Interviewer: The target is a MarR family winged helix-turn-helix transcriptional regulator from Microbacterium.

Target sequence: CAVLAALTIHGEHTLGQLAERERVTAPSMNRTVSLLEDAGYVTRTPHEDDRRKVTIALTDAGRTVVDETVRRRDAWLEEALDGLTPAERQTLAAAAEIMRKVAER

Starting binder sequence: SPEAFAEHYSFLARAVILLFREQARKAGGEERERNLRKARDLYEAAVKTIMRATGMTESQAASYFF

The two are predicted to dock like this:
């Protein structure tokens, strides 16, 4: 989820800041945030200086779900890569560089 | 498609990041720090590459690594 990623990387945001960052309307972002709030992954806190604004932050449950998702994916891939030879590992690194070059032209 | 590029490239990038992290766990001192730096630099470069290739926001591109 891009919203969870934004909060993980950059910390707390107002709803307007999230909408601007993700290039969506404020009503659309409000719906996404409400779904995450209902799941227990974020909280809304009234802004200190302007009660029309709210601050959106990760809960502990939100941080946990992000960490667990990353951990599970990494564990699977580490296991899958475990049997590769040094030559095969170098080939993977070269492939990633080639794909980056293709994307950049 | 741009989404297909992001999926395939991020898989390769994640694999290489994990290989750098594995090398760091086996090493100490400067070699450890060098491999951790390579992993971090690759992550940052990969996010930027996906953004440029697809038009995604930083958070959208980064989500391929979460």
């Amino acid at each position: 989820c891009a919203v969870l990623a934004a909060l993980t990387i950059h910390g707390e945001h107002t709803l307007g800041q999230l909408a601007e960052r993700e290039r969506v309307t404020a009503p659309s972002m409000n719906r996404t945030v409400s779904l995450l709030e209902d799941a227990g992954y974020v909280t809304r806190t009234p802004h200190e200086d302007d009660r029309r604004k709210v601050t959106i932050a990760l809960t502990d449950a939100g941080r946990t779900v992000v960490d667990e998702t990353v951990r599970r994916r990494d564990a699977w891939l580490e296991e899958a890569l475990d049997g590769l030879t040094p030559a095969e590992r170098q080939t993977l690194a070269a492939a990633a560089e080639i794909m980056r070059k293709v994307a950049e032209r | 498609s741009p989404e297909a590029f992001a999926e395939h490239y991020s898989f390769l990038a994640r694999a290489v990041i994990l290989l750098f992290r594995e090398q760091a766990r086996k090493a100490g001192g400067e070699e450890r720090e060098r491999n951790l730096r390579k992993a971090r630099d690759l992550y940052e470069a990969a996010v930027k590459t996906i953004m440029r290739a697809t038009g995604m926001t930083e958070s959208q591109a980064a989500s391929y690594f979460f």

All structures and binding outcomes here are computed predictions, not measurements.

In the first step, is the p.Glu58Asp/p.Phe65Arg/p.Phe66Asp version a better binder than the starting design, our reference?

Designer: No, it is predicted to be poorer. The binder's terminal Phe66 rests against target Ala5, Thr8, Ile9 and Val70, whereas Asp66 keeps only the backbone hydrogen bond to target Arg73. In binder helix 3, Arg65 loses its position's backbone bond to that arginine, and Asp58 lacks the salt bridge to target Arg21. A charge probably suits the largely nonpolar patch badly, though the substitutions aren't separated here.

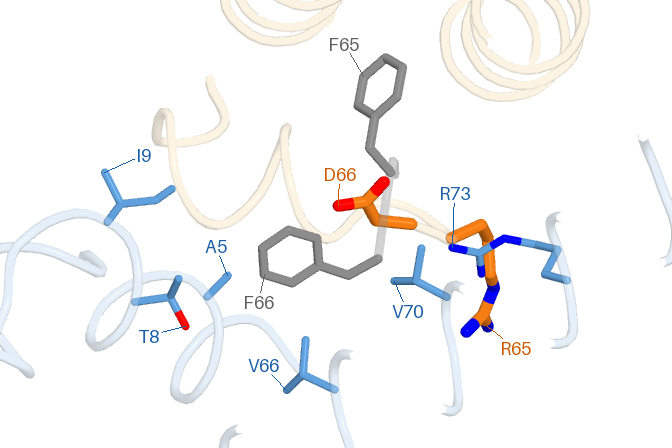
Binder p.Phe66Asp and p.Phe65Arg, with old side chains gray and new ones orange, beside target Ala5, Thr8, Ile9, Val70 and Arg73 in blue. Only one of the repeated predictions is pictured each time, with dashes for its possible hydrogen bonds; the text goes by what most predictions agree on, which may be fewer bonds.

Interviewer: Does p.Tyr9Glu/p.Ala15Pro/p.Arg25Lys bind less or more avidly than the reference?

Designer: Far less avidly, by prediction. In the reference's helix 1, Tyr9 lies against target Met99 and Arg100, Ala15 meets target Leu81, and Arg25 pairs with target Glu78. The variant can't be placed reliably, so there are no new contacts to interpret. Proline may disrupt the helix and glutamate may suit the methionine poorly, but neither can be singled out.

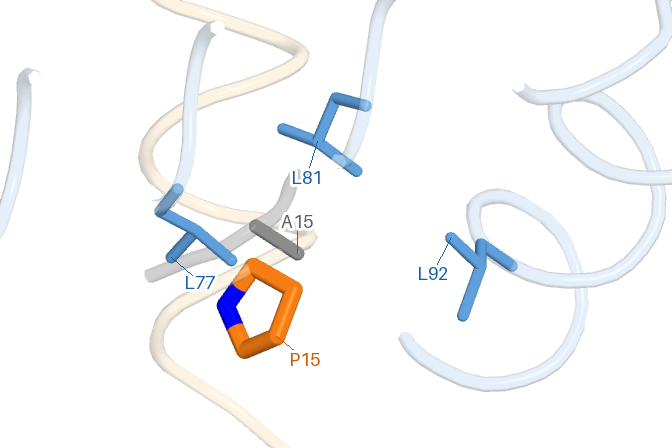
Binder p.Ala15Pro with target Leu77, Leu81 and Leu92.

Interviewer: Should p.Tyr9Asn/p.Phe11Trp/p.Val16Thr be considered a gain-of-binding variant?

Designer: No, it is predicted to lose binding. Binder Trp11 keeps the contact with target Leu77, and Thr16 touches target Ala96 as well as Ala93. But the small, polar Asn9 only grazes target Met99 and no longer reaches Arg100. Losing that aromatic cover is a plausible cause, although the other substitutions may contribute.

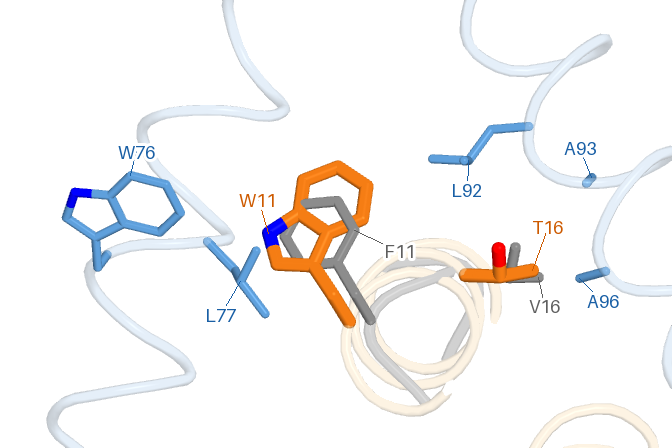
Binder p.Val16Thr and p.Phe11Trp with target Trp76, Leu77, Ala93 and Ala96.

Interviewer: Does p.Glu58Lys make a better binder?

Designer: No, it is predicted to be on par with the reference. Binder Glu58 hydrogen-bonds to target His10 and forms a salt bridge with target Arg21, while lysine merely brushes the histidine. Either those polar links add little, or shifts in helix 1 packing offset their loss.

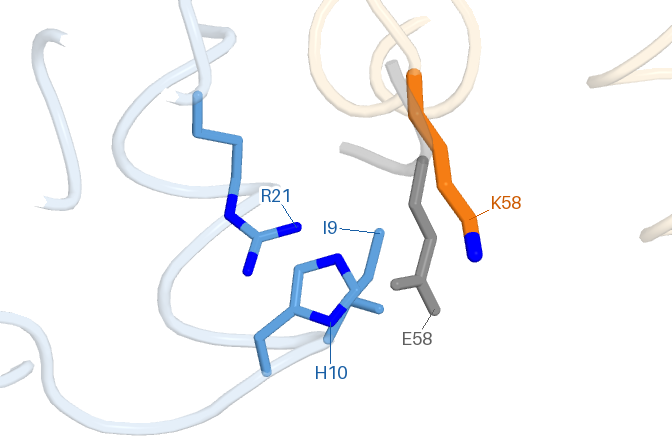
Binder p.Glu58Lys with target Ile9, His10 and Arg21.

Interviewer: Does p.Leu19Trp bind less or more avidly?

Designer: Less avidly, the prediction says. Leu19 in binder helix 1 touches target Leu81 and Arg89, and tryptophan retains only the arginine. The salt bridge from binder Glu22 to that arginine also disappears. The bulky ring seems a poorer fit here than leucine's branched chain.

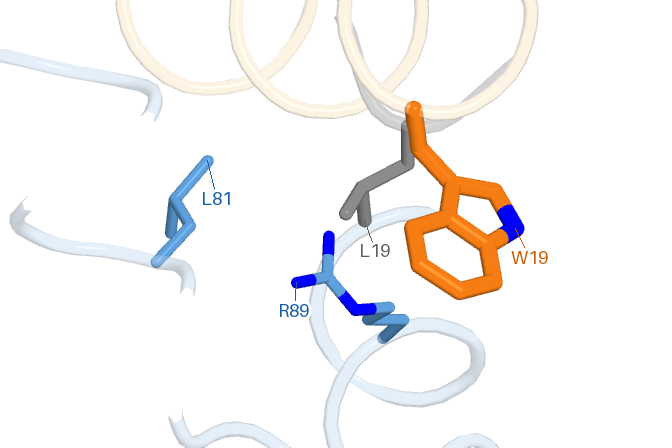
Binder p.Leu19Trp with target Leu81 and Arg89.

Interviewer: Is p.Leu12Phe a gain-of-binding substitution?

Designer: No, modelled binding falls. Leu12 in binder helix 1 sits against target Ala95, Ala96 and Met99. Phenylalanine keeps them all and adds target Leu92, so the contacts don't explain the loss. Touching more of the target need not mean fitting it better.

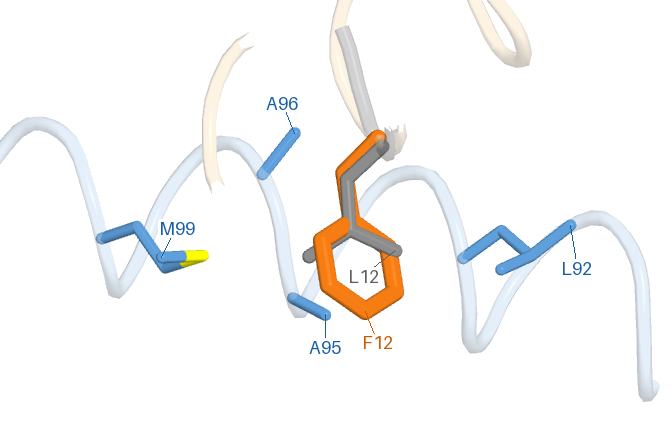
Binder p.Leu12Phe with target Leu92, Ala95, Ala96 and Met99.

Interviewer: Is the p.His8Ile version a better binder?

Designer: No, the predictions put them level. His8 in binder helix 1 hardly reaches target Met99, and isoleucine finds no lasting partner. The position appears too peripheral for added hydrophobicity to help.

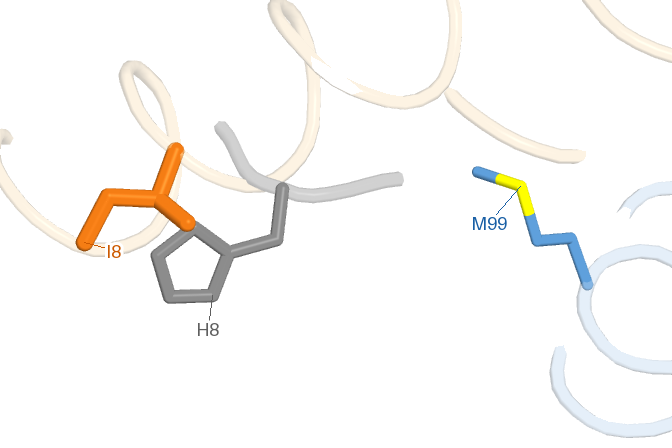
Binder p.His8Ile with target Met99.

Interviewer: Does p.Arg14Met/p.Leu18Val/p.Gln60Met bind less or more avidly?

Designer: About equally avidly, as computed. Binder Met14 still leans on target Arg73, without the original clash of positive charges. Val18 keeps target Asp74, Leu77 and Glu78 and adds Leu81, while Met60 in helix 3 settles against target Ala2. However, binder Phe5 loses target Met99 and Ala103, and binder Tyr9 loses target Arg100, so gains and losses may cancel.

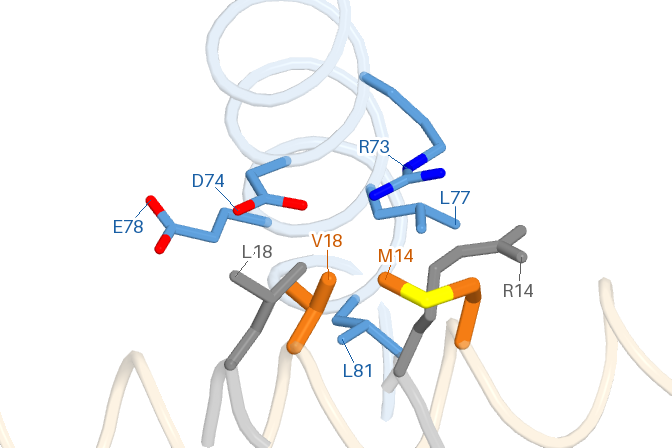
Binder p.Leu18Val and p.Arg14Met with target Arg73, Asp74, Leu77, Glu78 and Leu81.

Interviewer: Should p.Phe66Ala count as a gain-of-binding variant?

Designer: No, it is expected to lose binding. Alanine preserves the backbone hydrogen bond to target Arg73 but gives up the packing against target Ala5, Thr8, Ile9 and Val70. Binder Glu58 also loses its polar partners. This step isolates position 66 and suggests that its side chain needs enough nonpolar bulk to cover that patch.

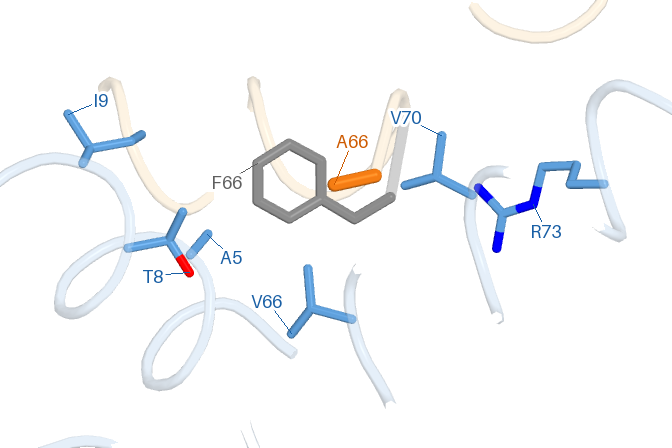
Binder p.Phe66Ala with target Ala5, Thr8, Ile9, Val70 and Arg73.

Interviewer: Is the binder better with p.Tyr64Leu?

Designer: No, predicted binding is on par. Either side chain at this helix 3 position only skims target Arg73. Binder Phe65 loses its backbone bond to that arginine, while some packing appears elsewhere. The tyrosine ring seems dispensable.

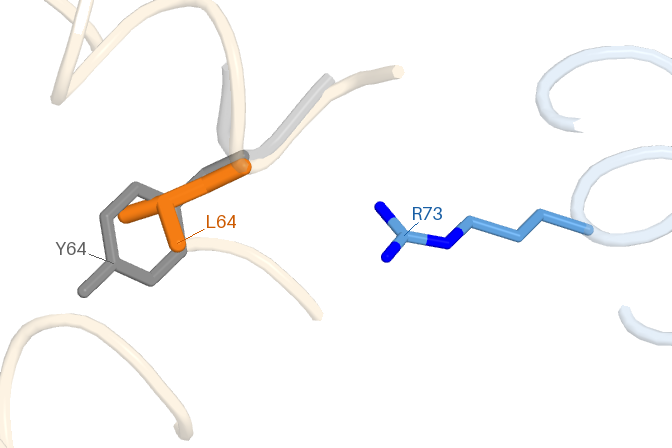
Binder p.Tyr64Leu with target Arg73.

Interviewer: Does p.Thr57Val hold the target less or more avidly?

Designer: About equally avidly in the prediction. Thr57, in the loop before binder helix 3, nestles against target Glu22 and Arg23 and hydrogen-bonds to the glutamate. Valine has a similar shape without the hydroxyl, so it keeps the packing and drops the bond. Shape may matter more than polarity here.

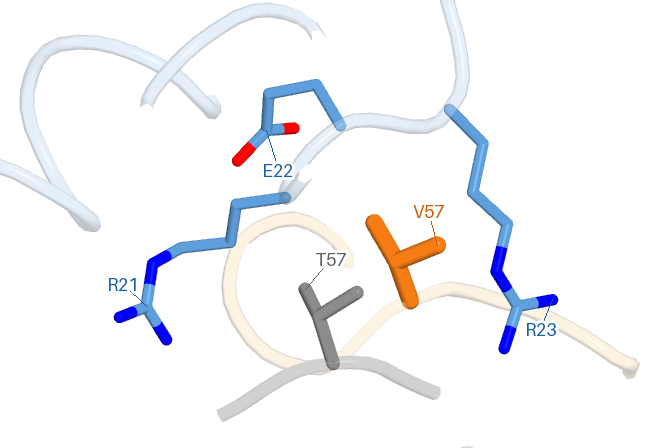
Binder p.Thr57Val with target Arg21, Glu22 and Arg23.

Interviewer: Does p.Ala15Val bring a gain of binding?

Designer: No, the computed effect is neutral, and the starting design remains the reference. Binder Ala15 touches target Leu81, whereas valine touches target Leu77 and Leu92 instead. There appears to be room for a slightly larger side chain, but it trades partners without a net benefit.

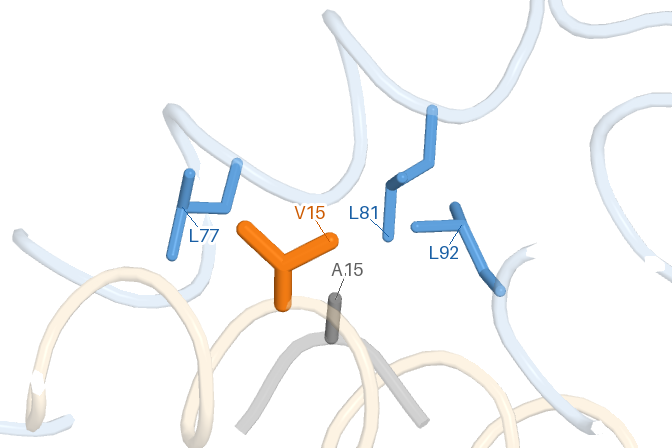
Binder p.Ala15Val with target Leu77, Leu81 and Leu92.

Interviewer: Is p.Phe5Tyr/p.Leu19Phe/p.Ser63Tyr a better binder than the reference?

Designer: No, it is modelled as a poorer one. Binder Tyr5 loses the hold on target Met99 and Ala103, while Tyr63 in helix 3 meets target Cys1. Binder Phe19 keeps target Arg89 and adds Leu92 and Ala93, but lets go of target Leu81, just as tryptophan did. That fits a preference for leucine at 19, though this step can't assign the blame.

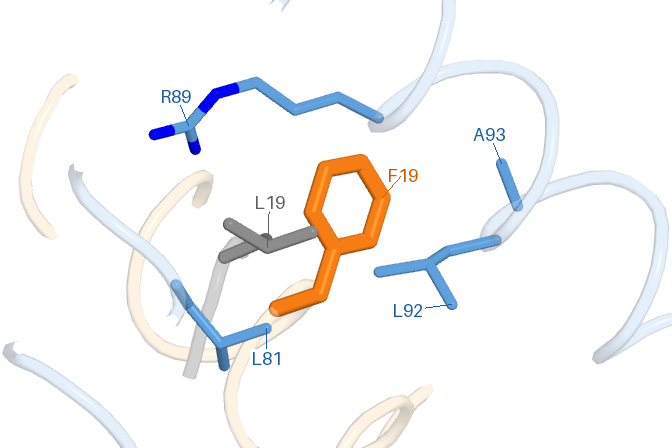
Binder p.Leu19Phe with target Leu81, Arg89, Leu92 and Ala93.

Interviewer: Does p.Phe66Ile bind less or more avidly?

Designer: More avidly, by prediction, and it becomes the reference. Isoleucine keeps target Ala5, Thr8 and Ile9, although it loses Val70 and the backbone bond to Arg73. Elsewhere, binder Ala15 gains target Leu77. The contacts alone don't account for the gain. Given the alanine result, I infer that this patch needs a substantial nonpolar group and accommodates a branched chain better than a flat ring.

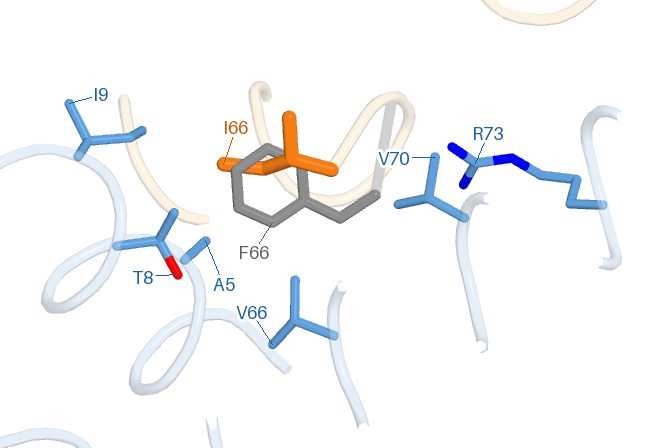
Binder p.Phe66Ile with target Ala5, Thr8, Ile9, Val70 and Arg73.

Interviewer: With Ile66 in place, is p.Ala62Asp a gain-of-binding substitution?

Designer: No, it is predicted to be neutral and isn't kept. Ala62 in binder helix 3 scarcely reaches target Ile9. Aspartate makes fuller contact, but binder Glu58 loses its hydrogen bond to target His10. A carboxylate presumably earns little from lying beside a hydrocarbon side chain.

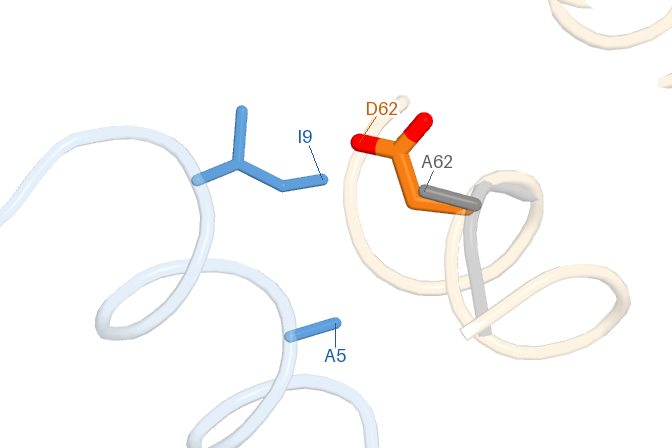
Binder p.Ala62Asp with target Ala5 and Ile9.

Interviewer: Is the p.Tyr9Trp version a better binder than the reference?

Designer: Yes, it is predicted to be better, so Trp9 joins Ile66 in the reference. Tyrosine lies against target Met99 and Arg100, while tryptophan keeps the methionine and exchanges the arginine for target Val102. Its larger ring probably suits that nonpolar surface. Other helix 1 contacts shift too: binder Phe5 loses target Met99 and Ala103, and binder Leu19 gains target Leu92.

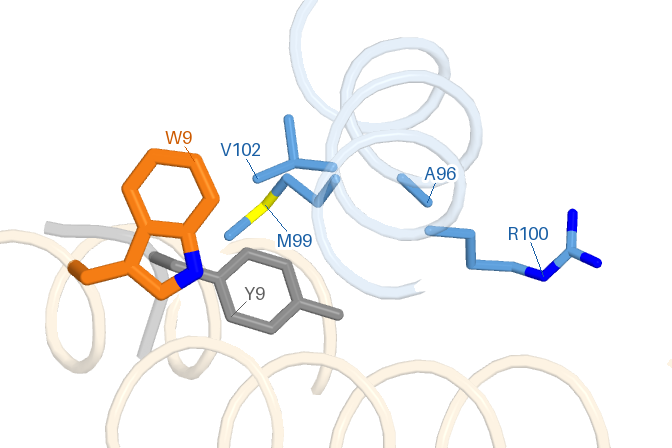
Binder p.Tyr9Trp with target Ala96, Met99, Arg100 and Val102.

Interviewer: Does p.Phe11Leu/p.Val16Ile/p.Gln23Arg bind less or more avidly than that reference?

Designer: More avidly, as modelled, and all three helix 1 substitutions are carried forward. Binder Leu11 keeps target Leu77 but gives up Trp76. Ile16 adds target Ala95 to the Leu92 and Ala96 that valine touches in this reference. Binder Arg23 hydrogen-bonds to target Gln90, where the original glutamine has no stable partner. Fuller packing and the new bond could both help, but no substitution is tested alone.

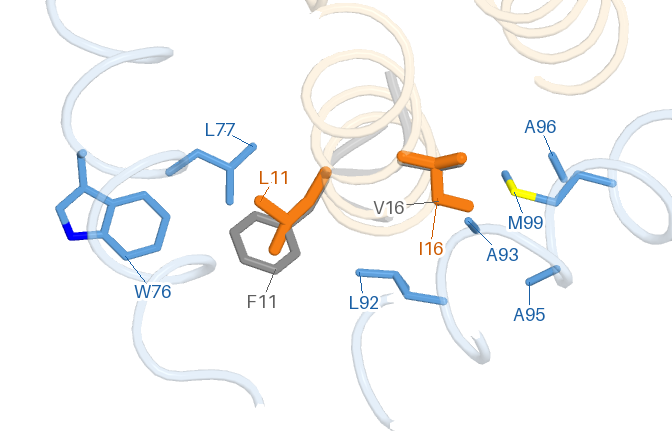
Binder p.Val16Ile and p.Phe11Leu with target Trp76, Leu77, Leu92, Ala95 and Ala96.

Interviewer: Which design comes out best overall?

Designer: The one carrying p.Tyr9Trp/p.Phe11Leu/p.Val16Ile/p.Gln23Arg/p.Phe66Ile. It is predicted to bind far better than the start, with a confidently modelled interface.

Its sequence is: SPEAFAEHWSLLARAIILLFRERARKAGGEERERNLRKARDLYEAAVKTIMRATGMTESQAASYFI

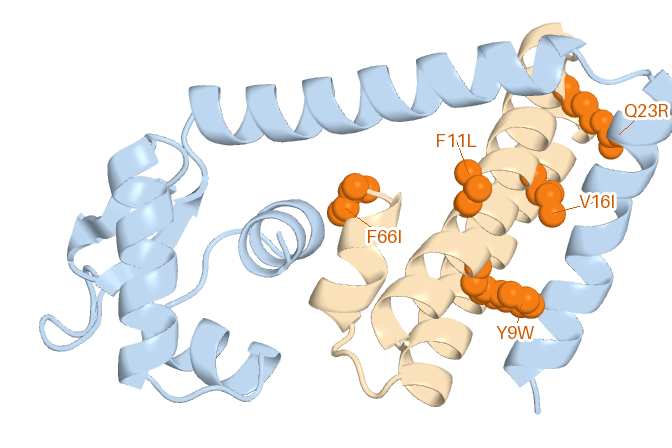
The whole final complex, with the target pale blue, the binder pale orange and side chains that differ from the start as orange spheres.

Interviewer: What does this target want from a binder?

Designer: The predictions favor well-fitted nonpolar side chains in two regions. Binder helix 1 covers the target surface running from Leu77 and Leu81 to Met99 and Val102. There they favor tryptophan at binder position 9, leucine at 12 and 19, and a small residue, alanine or valine, at 15. Binder Leu11, Ile16 and Arg23 are favored as a set. In the other region, target Ala5, Thr8 and Ile9 call for a sizeable hydrophobic residue at binder position 66, with isoleucine the best of those tried.

The polar contacts of binder Thr57 and Glu58 appear replaceable, and the substitutions at binder positions 8, 62 and 64 make little difference. The predictions argue against aromatic rings at 12 and 19 and against trimming 66 to alanine. On the weaker evidence of combined substitutions, they also discourage aspartate at 66, asparagine or glutamate at 9, and proline at 15.